The target was a dinitrogenase iron-molybdenum cofactor biosynthesis domain-containing protein from Archaeoglobus fulgidus.

Target sequence: MRVAMPILDQKDGLRVAPHFGKARRFYILDLESGKSSVVEIPEAEKGRGRMIAEILREKGVSVVVCRNIGEGALERLKEAGIEVRKTDKSNPDDAVEDLRV

Starting antibody Fv, numbered sequentially along each chain: VH: EVQLQQPGPVLVKPGASVRMSCKASGYTFTVGGINWVKQSHGKSLEWIGIIYPGDGETKYNQKFKGKATLTVDTSSSTAYMELNSLTSEDSAVYYCTRSMPFYKWGAGMRYWGQGTSVTVSS VL: DVVLTQTPLSLPVNIGDQASISCKSTKSLLHSDGYTYLDWYLQKPGQSPQLLIYLVSARASGVPDRFSGSGSGTDFTLKISRVEAEDLGVYYCFQSYDGGTFGSGTKLEIK

Computed backbone of the complex, before any changes:
Amino acid sequence: MRVAMPILDQKDGLRVAPHFGKARRFYILDLESGKSSVVEIPEAEKGRGRMIAEILREKGVSVVVCRNIGEGALERLKEAGIEVRKTDKSNPDDAVEDLRV
Amino acid sequence: EVQLQQPGPVLVKPGASVRMSCKASGYTFTVGGINWVKQSHGKSLEWIGIIYPGDGETKYNQKFKGKATLTVDTSSSTAYMELNSLTSEDSAVYYCTRSMPFYKWGAGMRYWGQGTSVTVSS
Amino acid sequence: DVVLTQTPLSLPVNIGDQASISCKSTKSLLHSDGYTYLDWYLQKPGQSPQLLIYLVSARASGVPDRFSGSGSGTDFTLKISRVEAEDLGVYYCFQSYDGGTFGSGTKLEIK
């Protein structure tokens, strides 16, 4: 199972972004291997939510954990078969552990 | 809460081997890496290596290759380190730590055990 | 091999002072993924080390905002804006760019 989270720019460390749709990067954690990667989201003027959903689906993501997400992006993720869960955590490690509860 | 429980002090003779445990709880054991860190009395910290419980992959500090062996038992959520051919230079406190999973070796050793003191004496 | 050099090795301060600790690496810690793999740890007397800062400037959960990290490439700084008694101990930088290496430590102590 792979979990994705929108994250802030490198200068801010590894932190969950406040807003899903504005994130330029996603942290992807493979829960079986325990290893992660970062995927950069290309610039797009239109259809950004659909582009993100397709990239994450292609990476095998089944769950997105995020702080805030717009209704359009939420619908795009659901259409891609990706579950969305909310977090109030800014540390990805803490956000992932909340999924176990 | 995340916890890494290590055994209390051990006294061993030169030339012997010792195997110490690090029992993890409060998180998904396969997520992230377990590092081991040596601290000799009055000295700096030394990173020994890391093991990823999810696939068993290891990386060692070159200084500790052949000296330390890292393993895991995922059924008991326990990591182990074995030190062989002990000398007085191996007398130290040994910590296990959990780092966040991040690319190669993780970033930030956020959770630490209390350490196991090993004394090698004749 | 990556070597980390910390200065000063001993830093006597008064409560309320600002403190600044330097860590210099023999090799750039900036990875092709855009992250720089430099952490800061504090070991208080009689305790295990604790993570303060990771990836140069990100504070670990629960770390007061009087701690800040900065730097790039090979030169890094940890600052404490107002030292408190609970900040006493030995500070270590750590690189995870290639394996792992600790600096030699900086002892923060009260004058």
């Amino acid at each position: 199972m792979r979990v994705a989270m929108p994250i802030l720019d490198q200068k801010d460390g590894l932190r969950v972004a406040p807003h899903f749709g504005k994130a330029r990067r996603f942290y992807i954690l493979d829960l079986e291997s325990g290893k992660s990667s970062v995927v950069e989201i290309p610039e797009a003027e239109k259809g950004r939510g659909r582009m993100i959903a397709e990239i994450l689906r292609e990476k095998g993501v089944s769950v997105v954990v995020c702080r805030n997400i717009g209704e359009g992006a939420l619908e795009r993720l659901k259409e891609a078969g990706i579950e969305v869960r909310k977090t109030d955590k800014s540390n990805p490690d803490d956000a992932v552990e909340d999924l176990r509860v | 809460e995340v916890q890494l429980q290590q055994p209390g002090p051990v006294l061993v003779k030169p030339g012997a081997s010792v195997r110490m445990s690090c029992k993890a709880s409060g998180y998904t054991f396969t997520v992230g890496g377990i590092n081991w860190v040596k601290q000799s009395h009055g000295k700096s910290l030394e990173w020994i290596g890391i093991i990823y419980p999810g696939d068993g992959e290891t990386k060692y500090n070159q200084k500790f290759k052949g000296k330390a062996t890292l393993t895991v038992d995922t059924s008991s959520s326990t990591a182990y380190m074995e030190l062989n051919s002990l000398t007085s230079e191996d007398s130290a406190v040994y910590y296990c730590t959990r780092s966040m999973p991040f690319y190669k070796w993780g970033a930030g050793m956020r959770y630490w055990g209390q350490g196991t003191s090993v004394t090698v004496s004749s | 091999d990556v070597v980390l050099t910390q200065t000063p090795l001993s830093l006597p301060v008064n409560i309320g002072d600002q403190a600044s600790i330097s860590c210099k690496s023999t090799k750039s810690l900036l990875h092709s993924d855009g992250y720089t793999y430099l952490d800061w740890y504090l070991q208080k007397p009689g305790q295990s080390p604790q993570l303060l800062i990771y990836l140069v400037s990100a504070r670990a959960s629960g770390v007061p905002d009087r701690f800040s990290g900065s730097g790039s490439g090979t030169d890094f700084t940890l600052k404490i804006s107002r030292v408190e008694a609970e900040d006493l101990g030995v500070y270590y930088c750590f690189q995870s760019y290639d394996g792992g290496t600790f600096g030699s430590g900086t002892k923060l102590e009260i004058k």

All structures and outcomes here were predicted by a model, and none was verified by measurement.

The first mutant was heavy Tyr27Lys + Met100Asn. Heavy Tyr27 in CDR-H1 grazed target Glu97, and Met100 in CDR-H3 rested on target Asp93. The pair ranked worse than the parent. Asn100 hydrogen-bonded to Asp93, but Lys27 found no lasting partner, and heavy Arg98 lost its salt bridge to Glu97. The new bond probably did not repay that loss.

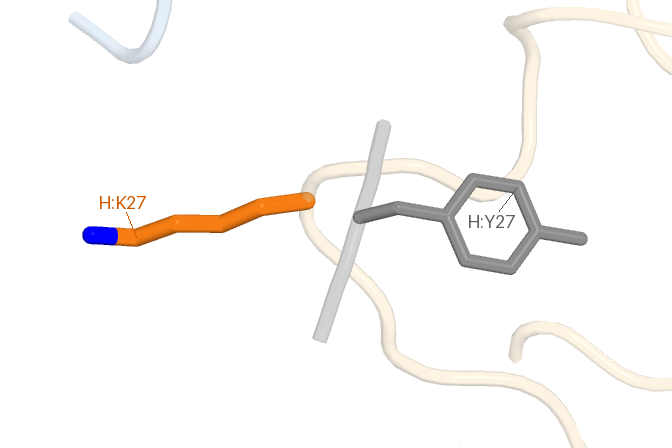
Heavy Tyr27Lys, with the old binder overlaid on the new pose, the old side chain gray and the new orange; target residues, blue elsewhere, were too distant to draw. In every panel, a dashed line is a polar contact in that particular model; some don't hold up in repeat predictions, and the text doesn't count them.

In heavy Arg110Lys + Tyr111Lys, both in CDR-H3, the arginine had formed a salt bridge with target Asp94, while the tyrosine had no stable contact. The change was computed to be neutral, and the parent stayed. Lys110 only brushed target Asp93, suggesting that the bridge was dispensable, at least with positive charge retained.

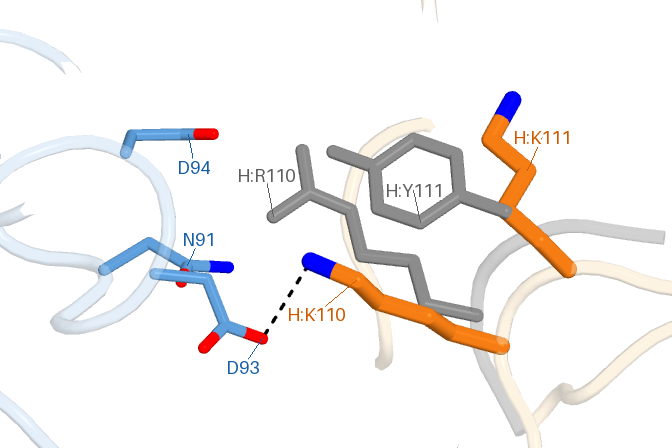
Heavy Arg110Lys + Tyr111Lys with target Asn91, Asp93 and Asp94.

Heavy Gly54Ser + light Ser61Ile altered two glancing contacts: Gly54 in CDR-H2 with target Glu32 and Ser33, and Ser61 in CDR-L2 with target Asp94. The predicted loss was large, and no reliable pose emerged. The heavy loop may have needed glycine's small size or backbone freedom, although the isoleucine could also have contributed.

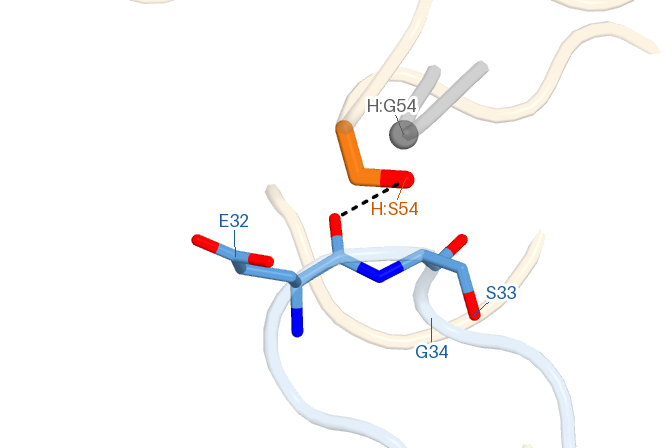
Heavy Gly54Ser with target Glu32, Ser33 and Gly34.

Next came heavy Thr30Ser + light Leu55Tyr. Thr30 in CDR-H1 hydrogen-bonded to the target backbone at Leu31 and Gly34, and Leu55 in CDR-L2 lay against target Gly13 and Leu14. The mutant ranked level with the parent and was not kept. Serine preserved both bonds, plausibly because they required only a hydroxyl and the main chain. Tyr55 just reached Leu14, while heavy Phe102 shifted from that residue toward target Pro92 and Val96.

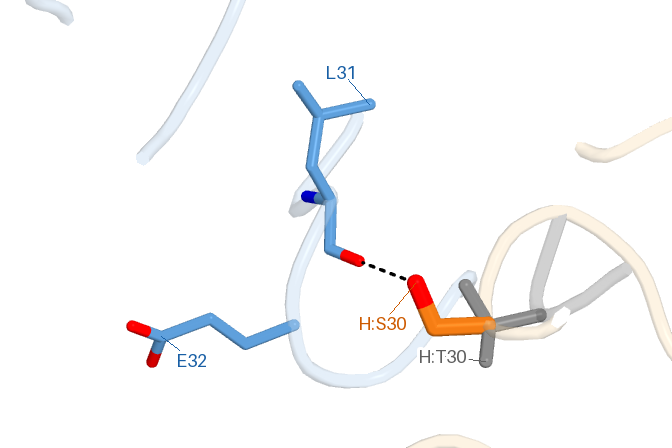
Heavy Thr30Ser with target Leu31 and Glu32.

Heavy Asp55Trp + light Ala58Leu replaced a CDR-H2 aspartate paired with target Lys35 and a CDR-L2 alanine that skimmed target Asp12 and Gly13. This was expected to hurt. Trp55 covered target Ser33 through Lys35, and Leu58 met Gly13, but Lys35 lost its salt bridges to both heavy Asp55 and Glu57. Extra packing was apparently a poor exchange for charge pairing.

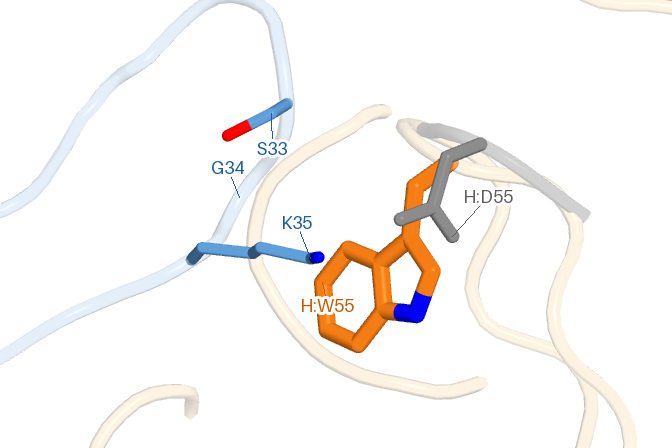
Heavy Asp55Trp with target Ser33, Gly34 and Lys35.

Heavy Arg98Gly + Arg110Glu changed the CDR-H3 arginines that bridged to target Glu97 and Asp94, respectively. It ranked far worse, and the antibody could not be placed with confidence. Removing one positive charge and reversing another probably left the loop at odds with this acidic target helix.

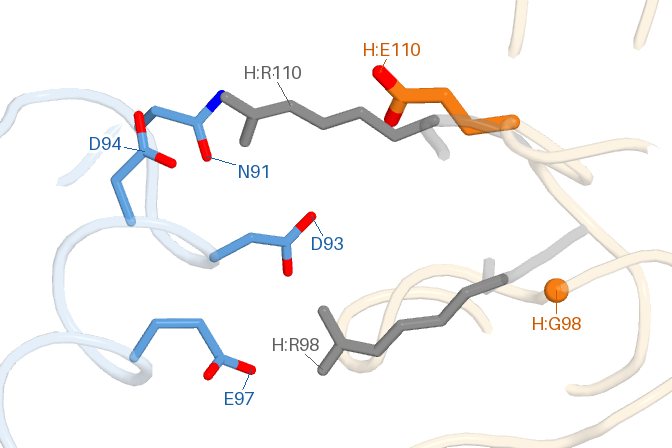
Heavy Arg98Gly + Arg110Glu with target Asn91, Asp93, Asp94 and Glu97.

Heavy Tyr27Val + Arg110Lys revisited the tyrosine beside target Glu97 and the arginine paired with target Asp94. Neither a gain nor a loss was predicted, so the parent remained. Val27 still grazed Glu97, and Lys110 had no persistent contact. Neither the aromatic ring nor that particular salt bridge seemed essential.

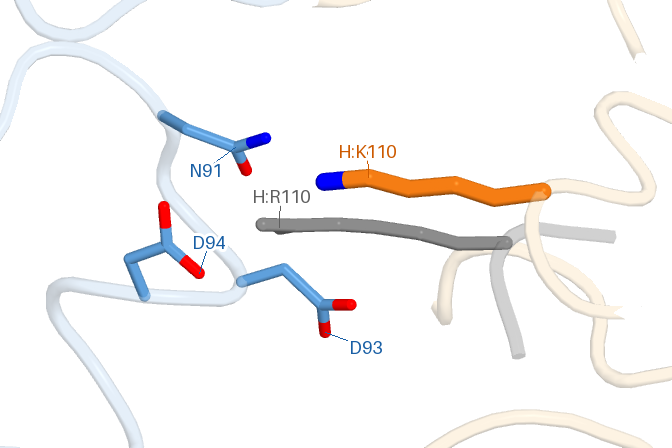
Heavy Arg110Lys with target Asn91, Asp93 and Asp94.

In heavy Phe102Gly + light Ala58Ile, the CDR-H3 phenylalanine had nestled against target Leu14 and Tyr27, and the alanine had lightly touched target Asp12 and Gly13. The combination was computed to be strongly unfavorable. With no trustworthy pose, lost aromatic packing and crowding by the branched isoleucine were both possible causes.

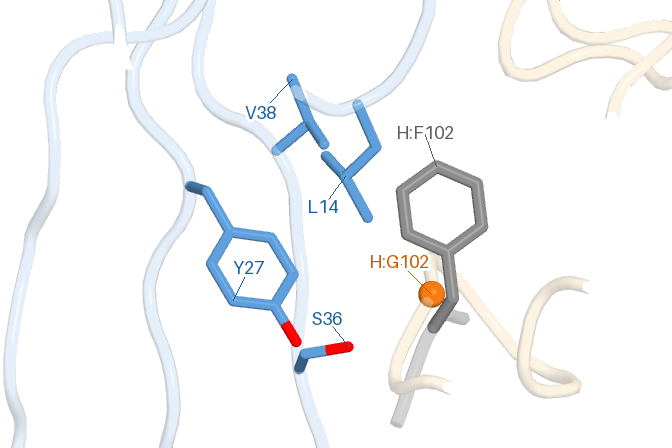
Heavy Phe102Gly with target Leu14, Tyr27, Ser36 and Val38.

Heavy Gly32Asn + light Tyr54Phe involved a CDR-H1 glycine that shared a backbone hydrogen bond with target Gly34, and a framework tyrosine at the fringe of target Leu14 and Asn91. The result was a predicted loss. Phe54 kept the same faint contacts, whereas Asn32 lost the bond and only brushed target Gly34 and Asp93. The added side chain may have disturbed the close approach of the backbones.

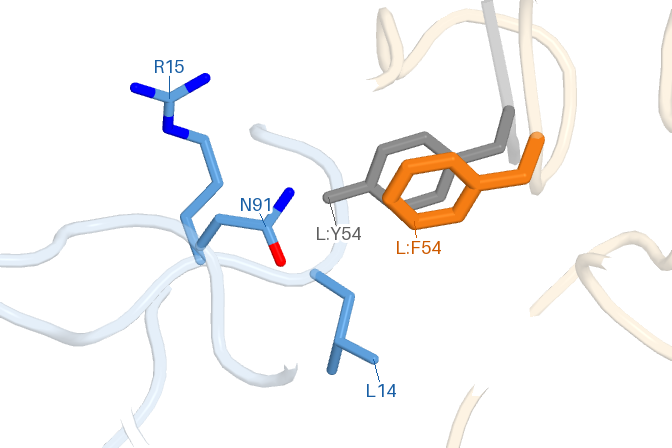
Light Tyr54Phe with target Leu14, Arg15 and Asn91.

Heavy Val31Ser + Phe102Ser put serines where the CDR-H1 valine met target Leu29 and the phenylalanine met target Leu14 and Tyr27. The mutant ranked worse and gave no dependable pose. A small polar group presumably suited at least one of these hydrophobic surfaces poorly.

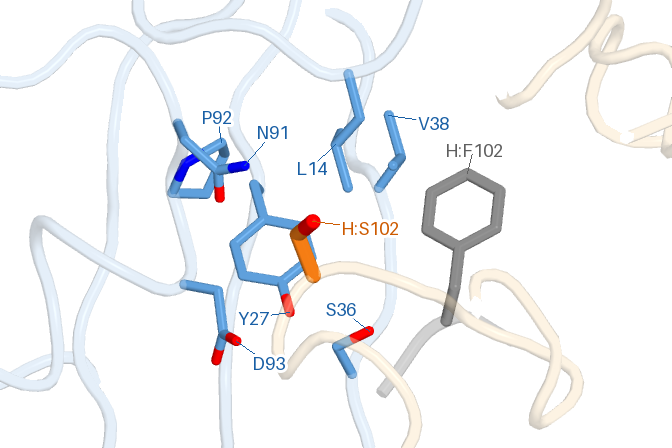
Heavy Phe102Ser, overlaid on the parent's pose, with target residues including Leu14, Tyr27 and Pro92.

In heavy Tyr27Asn + Gly54Ser, the tyrosine had skimmed target Glu97, and the glycine target Glu32 and Ser33. This was expected to hurt badly, and the pose was uncertain. A second large loss involving Ser54 pointed toward that substitution without isolating it.

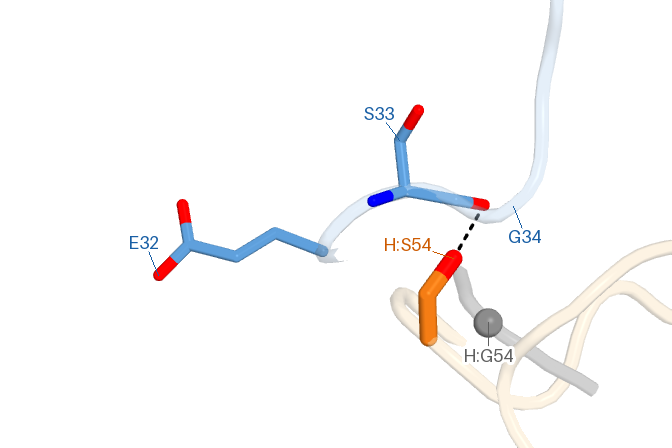
Heavy Gly54Ser with target Glu32, Ser33 and Gly34.

Heavy Thr28Tyr + light Tyr97Val changed a CDR-H1 threonine hydrogen-bonded to target Arg100 and a CDR-L3 tyrosine with no regular target contact. It brought a large predicted gain and became the parent. Tyr28 lay against target Leu31, Leu99 and Arg100, and heavy Phe102 added packing with target Met5, Pro92 and Asp93. Meanwhile, heavy Tyr52 and Glu57 let go of target Lys35. Covering nonpolar surface with the new ring was the likeliest benefit, but an indirect contribution from Val97 could not be excluded.

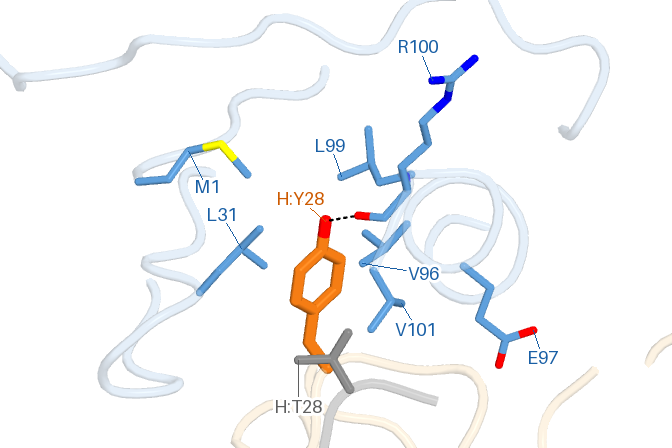
Heavy Thr28Tyr with target residues including Leu31, Val96, Leu99 and Arg100.

Heavy Tyr27Phe + Gly54Lys replaced a tyrosine now without a stable contact and a glycine that just reached target Ser33. It was computed to be unfavorable. Phe27 brushed target Arg100 and Lys54 leaned on target Gly34, but heavy Asp55 lost its salt bridge to target Lys35. The neighboring positive charge may have disrupted that pairing.

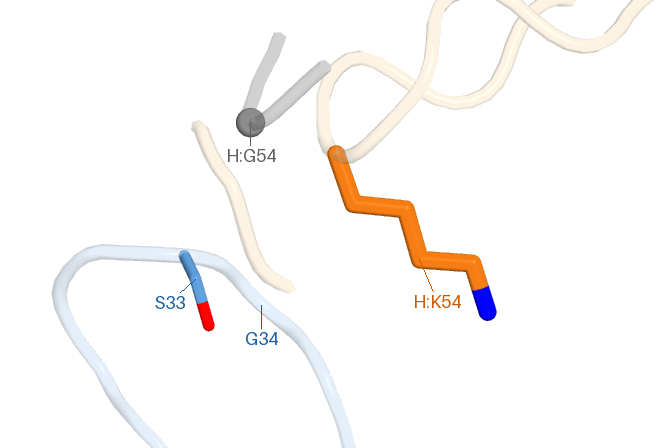
Heavy Gly54Lys with target Ser33 and Gly34.

In heavy Tyr52Leu + Phe102Gly, the CDR-H2 tyrosine had no lasting partner, while the phenylalanine had sat among target Met5, Leu14, Tyr27, Pro92 and Asp93. The mutant ranked better and became the parent. Leu52 stayed off the target, and Gly102 only grazed target Leu14, Tyr27 and Ser36. Heavy Tyr28, Val31 and Pro101 gained packing with target Val96, Leu31 and Asp93, respectively. Removing the ring may have let the loops settle closer, though the contacts did not fully explain the gain. The earlier loss with Gly102 could have reflected light Ile58 or the different parent.

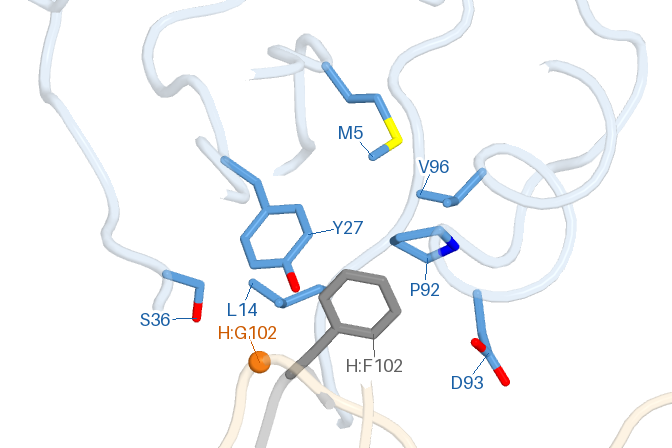
Heavy Phe102Gly with target residues including Met5, Leu14, Tyr27, Pro92 and Asp93.

Heavy Val31Tyr + light Tyr35Trp enlarged the valine lying against target Leu29 and Leu31 and a CDR-L1 tyrosine resting on target Lys11 and Gly13. A large loss was predicted. Tyr31 kept Leu29, reached target Val96 and hydrogen-bonded to target Asp93, but gave up Leu31. Trp35 retained only Gly13, which heavy Tyr103 no longer covered. The added bulk probably displaced better-fitting contacts.

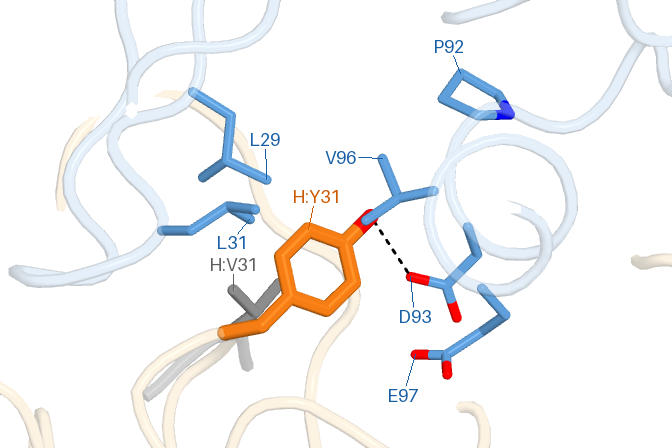
Heavy Val31Tyr with target residues including Leu29, Leu31, Asp93 and Val96.

Heavy Val31Thr + Arg110Asp altered the valine on target Leu29 and Leu31 and the arginine now bridging both target Asp93 and Asp94. It ranked far worse. The antibody adopted another pose, with Thr31 on target Glu54 and Ile55, and Asp110 near the like-charged target Glu58. Repulsion from the acidic helix likely drove the move, perhaps aided by the more polar threonine.

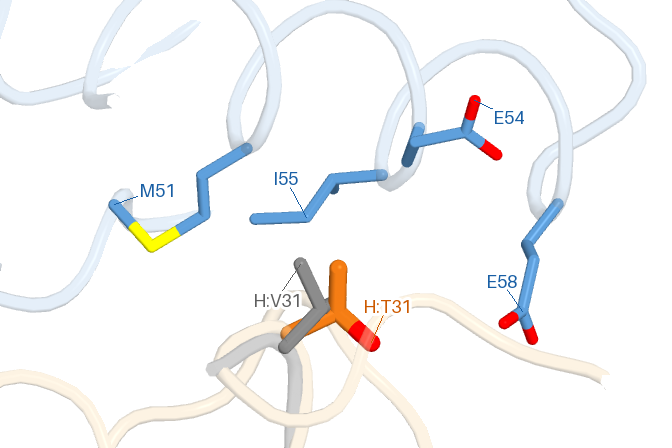
Heavy Val31Thr, with the old binder overlaid on the new pose, beside target Met51, Glu54, Ile55 and Glu58.

The best design carried heavy Thr28Tyr + Tyr52Leu + Phe102Gly + light Tyr97Val, and it ranked far better than the start, with a confidently predicted interface.

Final sequence: VH: EVQLQQPGPVLVKPGASVRMSCKASGYYFTVGGINWVKQSHGKSLEWIGIILPGDGETKYNQKFKGKATLTVDTSSSTAYMELNSLTSEDSAVYYCTRSMPGYKWGAGMRYWGQGTSVTVSS VL: DVVLTQTPLSLPVNIGDQASISCKSTKSLLHSDGYTYLDWYLQKPGQSPQLLIYLVSARASGVPDRFSGSGSGTDFTLKISRVEAEDLGVYYCFQSVDGGTFGSGTKLEIK

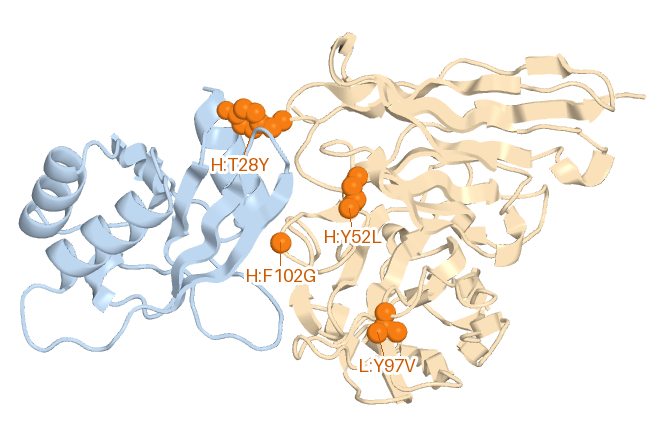
The final complex, with the target pale blue, the binder pale orange and the side chains that differ from the start as orange spheres.

Overall, the predictions favored an aromatic ring at heavy 28 over target Leu31, Val96 and Arg100, beside a compact hydrophobic residue at heavy 31 on target Leu29 and Leu31. They also favored positive charge at heavy 98 and 110 facing the acidic helix, an acid at heavy 55 for target Lys35, a hydroxyl at heavy 30, and glycine at heavy 32 and 54. Heavy Met100 and Pro101 covered target Asp93, while heavy Tyr103 and light Tyr35, Tyr54, Leu55 and Ala58 held the target loop from Lys11 to Arg15. The ring at heavy 102 was dispensable in the later parent. The predictions argued against an acid at heavy 110, polar or bulky residues at heavy 31, and larger residues at light 58, although each of these lessons came from paired substitutions.